# Mutating a nanobody against an Actinomadura carrier domain-containing protein

The target is a carrier domain-containing protein from Actinomadura, possibly just one domain of it.

Target sequence: MTGDVVLETLRRIVADSHGEVPEITADSRFADLEIDSLVLLELSVVLERACGVKIFEDELVDAGTARAVAALLRERSAVG

Starting nanobody, numbered sequentially along the chain: EVQLVESGGGLVQAGGSLRLSCVASGIGARVDSMAWYRQPPGNERDWVATIMGDYILYADSVKGRFTVSRDNAKNTLYLQMNSLEPEDTATYYCWDFFRDIWGQGTLVTVSS

The predicted pose of the binder on its target:
Amino acid sequence: MTGDVVLETLRRIVADSHGEVPEITADSRFADLEIDSLVLLELSVVLERACGVKIFEDELVDAGTARAVAALLRERSAVG
Amino acid sequence: EVQLVESGGGLVQAGGSLRLSCVASGIGARVDSMAWYRQPPGNERDWVATIMGDYILYADSVKGRFTVSRDNAKNTLYLQMNSLEPEDTATYYCWDFFRDIWGQGTLVTVSS
Repeated sequence: MTGDVVLETLRRIVADSHGEVPEITADSRFADLEIDSLVLLELSVVLERACGVKIFEDELVDAGTARAVAALLRERSAVG
Repeated sequence: EVQLVESGGGLVQAGGSLRLSCVASGIGARVDSMAWYRQPPGNERDWVATIMGDYILYADSVKGRFTVSRDNAKNTLYLQMNSLEPEDTATYYCWDFFRDIWGQGTLVTVSS
């Protein structure tokens, strides 16, 4: 579920900036998707709103995939 | 231009239920990417639940007790709250988190 929200958020941001939605799976690497820093910054902002947990752009880069981002978000929200 | 208005709050005894509504109005109003937050008295707003498309997330503290749903024909988001505890006492807000639009809030008080 958290991974589905991460994927859908990413897809929506990419669609808004590029006009089309590429095939993105939980294991698609952000580096391979030709997404720029503005997309990752927006993803950081929107995910914080949607999940109630702060995540920084550099953490998204380090995680590299939606699956890894979802795992990080679940770890942080499970503390509450 | 879009406005969100919550309703359905009130006083309820522990163990009881309430259903909150969040109505989106105005040109382009939608309820496709929404969150519920709550602010307990004297505390900061806490995340409760999120709906995005067909996907729904819940905070651990409300899982199994709260259910989010929506009626797209009415541009209305719902929060069904069951098995309420005094710790659920808060002002509940809906948030269009892509457009960054908050509702005014509706107060829920759960007495023991």

All structures and binding changes here are computed predictions, not measurements.

## 1. F98H

If F98H is made, the binder is predicted to bind the target far worse. In the parent, here the starting nanobody, F98 of CDR3 rests against target T9, R12 and V46. With histidine, no reliable binding pose emerges, perhaps because a smaller, more polar ring covers this patch poorly. F98 stays.

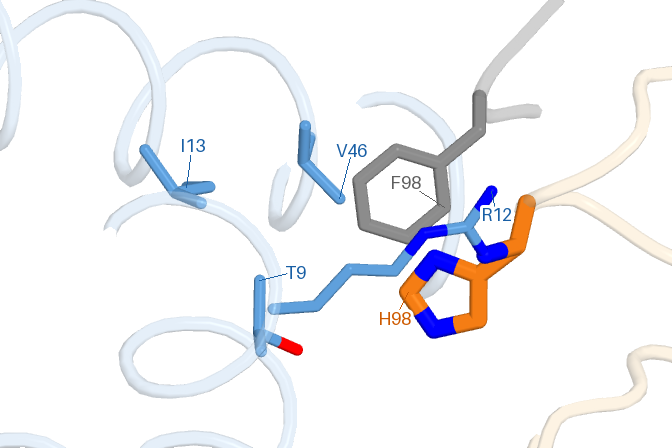
F98H, with the old side chain in gray, the new one in orange, and target T9, R12, I13 and V46 in blue. Each close-up shows one of several predicted models, with close polar atoms joined by dashes; the description keeps to bonds found in a majority of the models.

## 2. I56P

Bearing the I56P substitution, the binder is predicted to bind more strongly. I56 in CDR2 only grazes target M1, whereas proline packs against it. Elsewhere, binder F98 gains target I13, and binder M52 loses target T9. Proline restricts the backbone and may hold CDR2 in a shape that suits the target. This candidate becomes the parent.

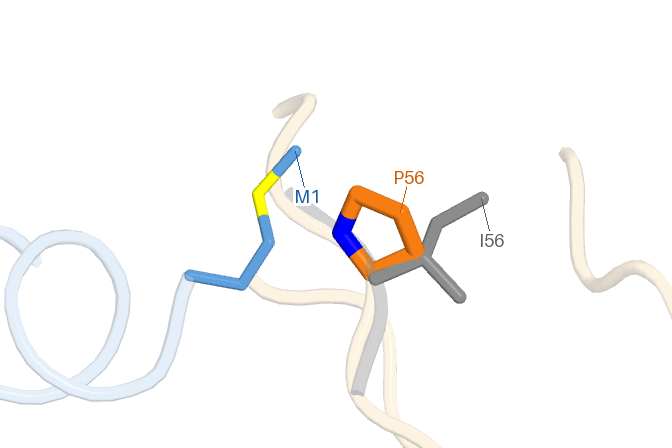
I56P beside target M1.

## 3. D32N

When D32N is applied, modelled contact with the target weakens sharply. D32 in CDR1 forms a salt bridge with target R12, and the candidate has no dependable pose. Asparagine is similar in size but neutral, which suggests that the negative charge matters here. The parent keeps D32.

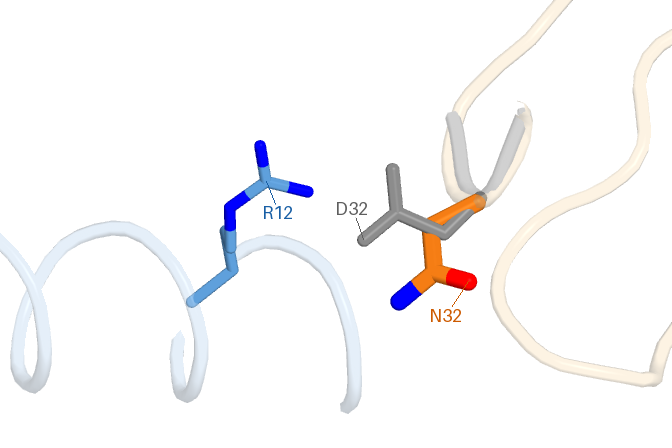
D32N overlaid on the parent's pose, with target R12.

## 4. T50G

If T50G is made, the binder is expected to bind far worse. Binder T50 in CDR2 touches target A50 and hydrogen-bonds to its backbone. Glycine has no side chain to do either job, a likely reason why the candidate cannot be placed with confidence. The mutation is dropped.

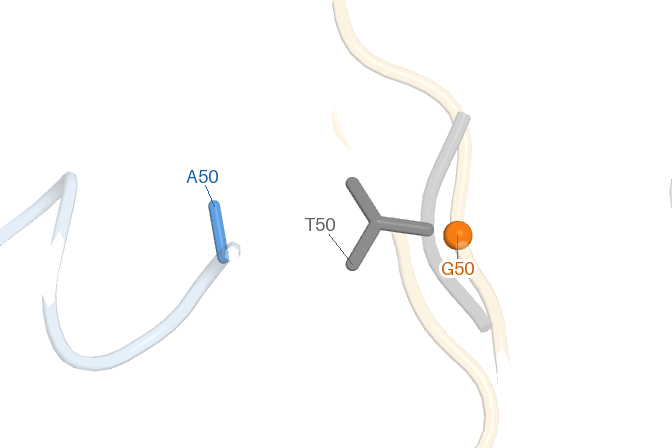
T50G overlaid on the parent's pose, with target A50.

## 5. T50R

Bearing T50R, the binder has much weaker predicted binding. No convincing complex is found, so the new contacts are unknown. A long, charged arginine probably fits badly where the compact threonine meets the backbone of target A50. The parent is unchanged.

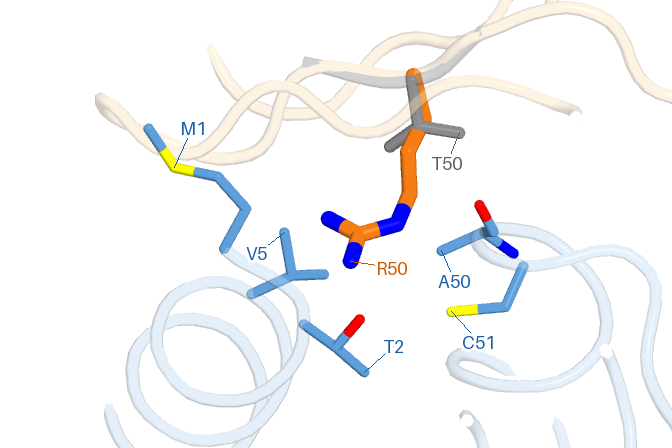
T50R overlaid on the parent's pose, among target M1, T2, V5, A50 and C51.

## 6. R30Y

When R30Y is applied, contact with the target is predicted to weaken greatly. R30 in CDR1 lies near target R12, another positive charge. Tyrosine replaces that pairing with a hydrogen bond to R12, while binder Y55 loses its packing against target E8. The local exchange looks favorable, so the contacts do not readily explain so large a decline. R30 is retained.

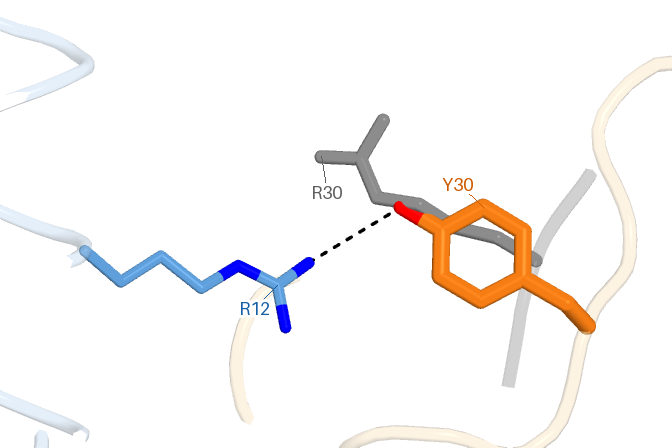
R30Y near target R12.

## 7. R30W

If R30W is made, predicted binding is far worse. Tryptophan removes the like charge near target R12 but finds no consistent contact of its own. Binder M52 gains target T9 and binder D60 gains target A78, while binder F98 loses target I13. Both aromatic replacements fare badly, so arginine may support the loop in a way the contacts do not show. The parent stands.

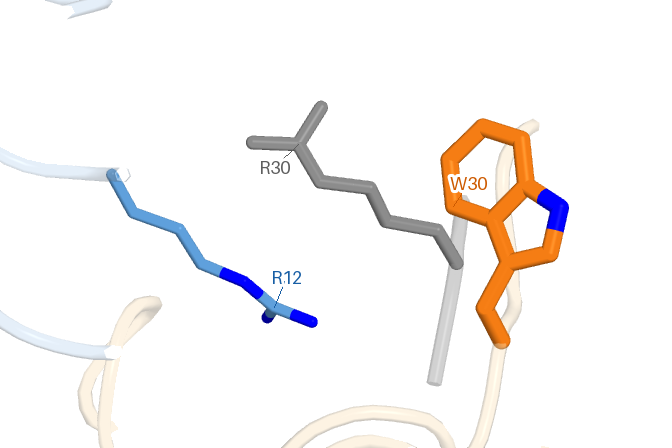
R30W with target R12.

## 8. D100L

Bearing D100L, the binder is expected to bind much less strongly. D100 in CDR3 lies against target R49 and forms a salt bridge with it. Leucine cannot pair with that charge, which may be why the candidate lacks a trustworthy pose. D100 stays.

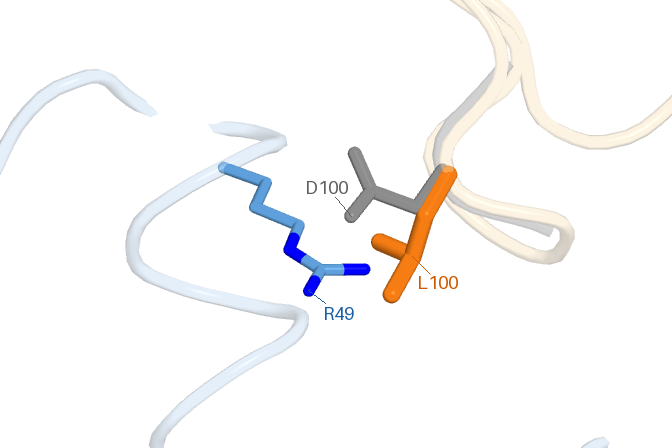
D100L overlaid on the parent's pose, with target R49.

## 9. F97Y

When F97Y is applied, modelled binding weakens markedly. Tyrosine keeps this CDR3 position's packing against target V46, R49 and A50, and its backbone hydrogen bond to R49. Binder M52 trades target R12 for T9, and binder L57 loses target M1. These shifts explain little, but the added hydroxyl may be awkward to accommodate against a largely nonpolar patch. The mutation is not kept.

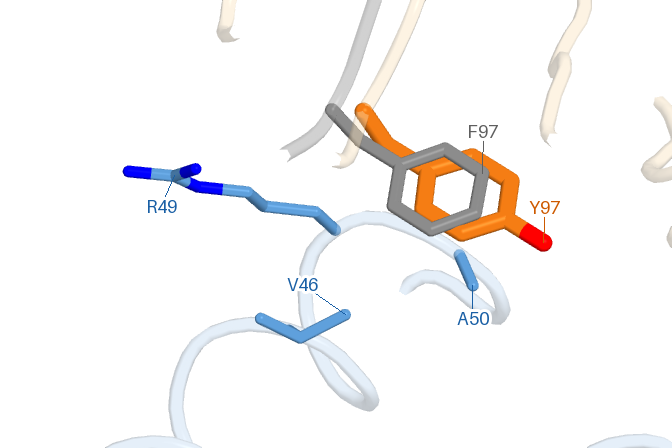
F97Y against target V46, R49 and A50.

## 10. T50N

If T50N is made, the binder is predicted to bind far worse. Its placement on the target becomes uncertain. Asparagine can form hydrogen bonds, but its longer, flat amide probably cannot reproduce threonine's fit against target A50. Polarity alone seems insufficient, and T50 remains.

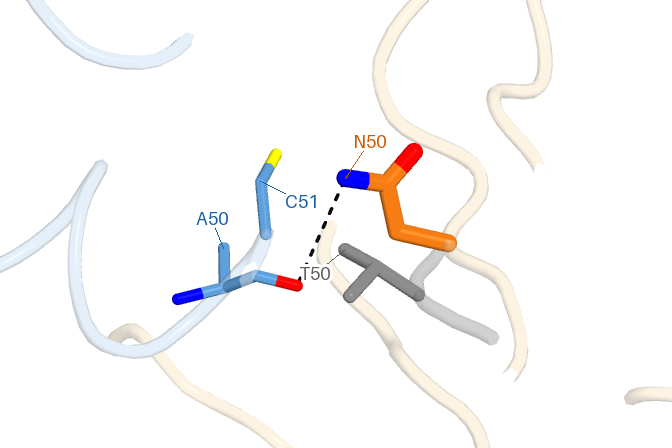
T50N beside target A50 and C51.

## 11. F97W

Bearing F97W, the binder has far lower predicted affinity. Phenylalanine sits against target V46, R49 and A50, whereas tryptophan yields no reliable pose. Together with the tyrosine result, this suggests there is little room for extra bulk. The candidate is set aside.

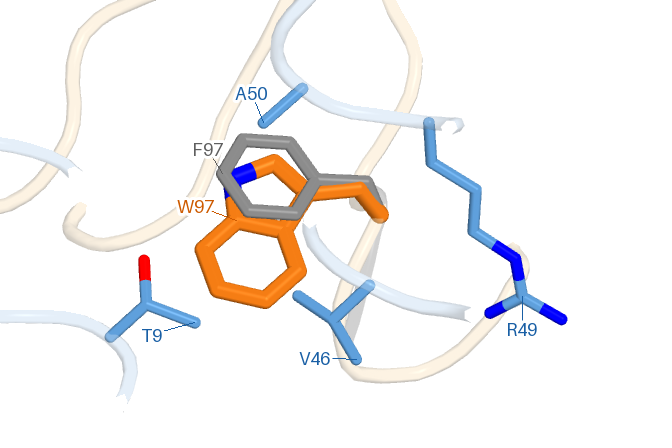
F97W overlaid on the parent's pose, with target T9, V46, R49 and A50.

## 12. T50W

When T50W is applied, contact with the target is expected to weaken severely. No well-defined complex emerges. Tryptophan's double ring is probably too large for the place where threonine hydrogen-bonds to the backbone of target A50. The parent keeps threonine.

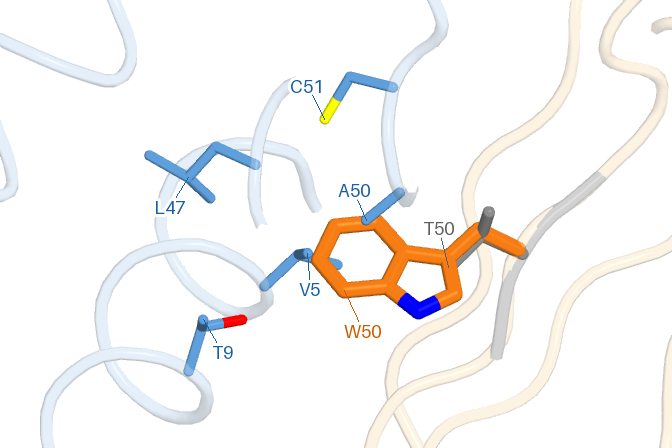
T50W overlaid on the parent's pose, among target V5, T9, L47, A50 and C51.

## 13. S33Q

If S33Q is made, computed binding is far worse. In this parent, S33 of CDR1 only brushes target R12, while glutamine packs against it and forms a hydrogen bond. However, binder D32 loses its salt bridge to R12, binder M52 shifts from R12 to target T9, and binder F98 loses target I13. The positive charge of binder R99 also comes near R12. The longer side chain appears to gain its contact at its neighbors' expense, and S33 stays.

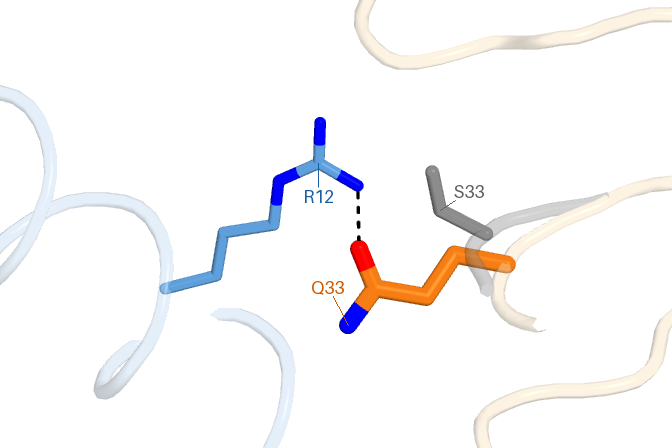
S33Q beside target R12.

## 14. F97L

Bearing F97L, the binder is predicted to bind more strongly. Leucine gives up target V46 but keeps the packing against target R49 and A50, along with the backbone hydrogen bond to R49. Binder M52 moves from target R12 to T9, a shift also seen in weaker candidates. A smaller, nonpolar side chain may settle more comfortably against this helix than the aromatic rings do. This candidate, carrying I56P and F97L, becomes the parent.

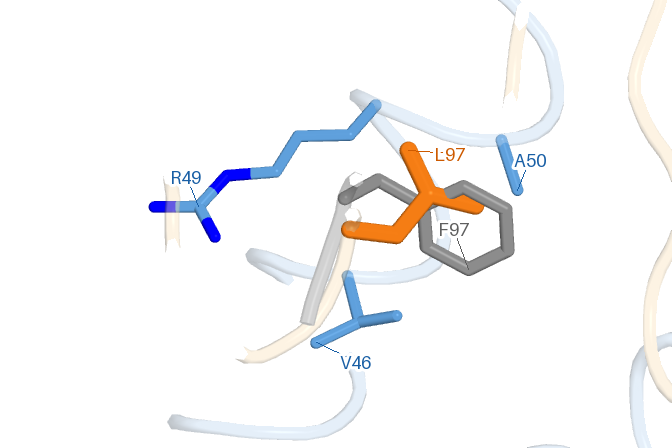
F97L with target V46, R49 and A50.

## 15. G53S

When G53S is applied, predicted binding persists about unchanged. G53 in CDR2 scarcely reaches target E8 and R12, whereas serine touches E8 and hydrogen-bonds to it. Binder Y37 gains packing against target R49, and binder M52 loses target T9. The new bond may do little more than replace one to water. The parent keeps glycine.

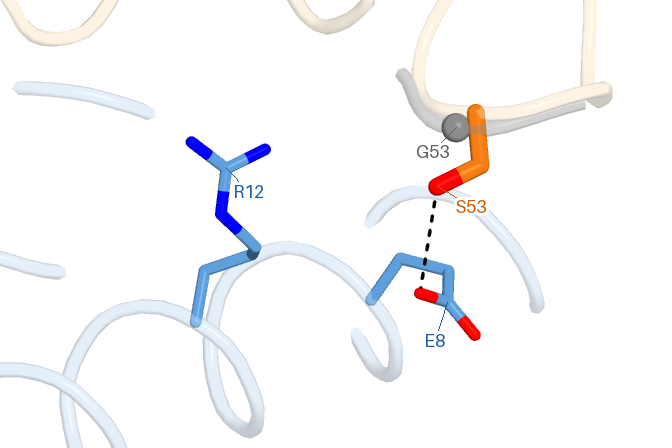
G53S near target E8 and R12.

## 16. T50L

If T50L is made, the binder is expected to bind far worse. Leucine packs against target V5 and C51 as well as A50, but loses the hydrogen bond to the A50 backbone. Broader packing apparently cannot replace a small, well-placed hydroxyl, which every substitution tried here removes. T50 is retained.

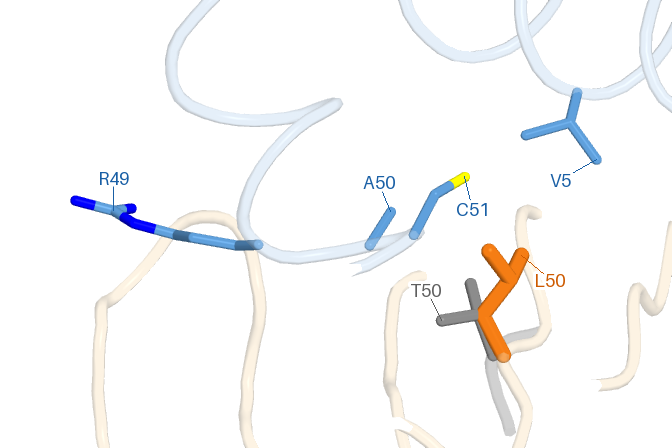
T50L among target V5, R49, A50 and C51.

## 17. G53K

Bearing G53K, the binder has about the same predicted binding strength. Lysine rests against target E8, which glycine hardly reaches, but forms no salt bridge with it. Binder D32 also loses its salt bridge to target R12. Gain and loss may cancel, or that bridge may matter less than D32N suggests. The mutation is not carried forward.

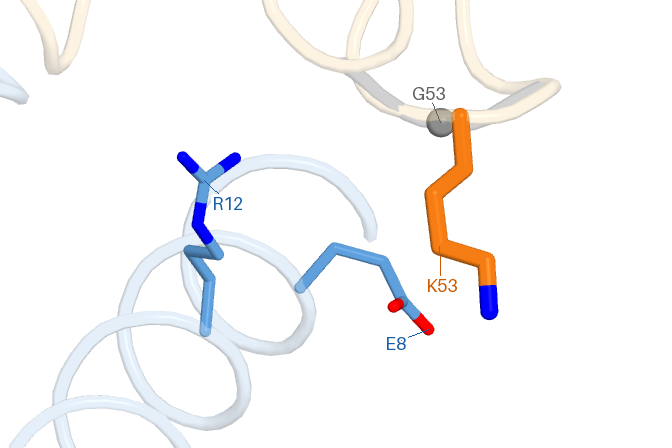
G53K near target E8 and R12.

## The resulting design

The best design carries I56P and F97L. It is predicted to bind far better than the starting nanobody, and its interface is modelled with confidence.

Final sequence: EVQLVESGGGLVQAGGSLRLSCVASGIGARVDSMAWYRQPPGNERDWVATIMGDYPLYADSVKGRFTVSRDNAKNTLYLQMNSLEPEDTATYYCWDLFRDIWGQGTLVTVSS

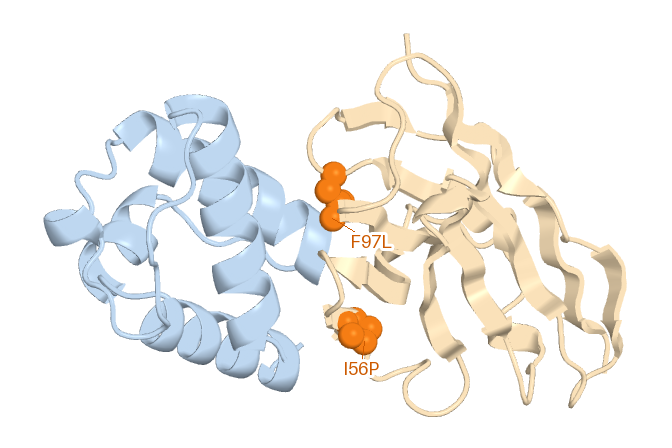
The final complex, with the target in pale blue, the binder in pale orange, and binder P56 and L97 as orange spheres.

## What this target wants from a binder

The predictions favor a close fit around target R49 and A50, near the end of a helix. Binder Y37, W47 and T50 hydrogen-bond to the backbone there, while binder W95 and L97 supply packing. Position 50 favors threonine over every replacement tried. Position 97 favors a compact, nonpolar leucine, and tyrosine and tryptophan are best avoided there.

They also favor acidic partners for the target's arginines, with binder D100 facing R49 and binder D32 facing R12. A small serine at binder position 33 hydrogen-bonds to R12 in the final model, and phenylalanine at 98 covers target T9, R12, I13 and V46.

In CDR2, M52, Y55 and L57 lie along the target's N-terminal stretch. Proline is favored at 56, while 53 accepts serine or lysine without benefit. Aromatic replacements for binder R30 are disfavored. Extra contacts alone are a poor guide: S33Q and T50L both add some while losing others, and both sharply lower predicted binding.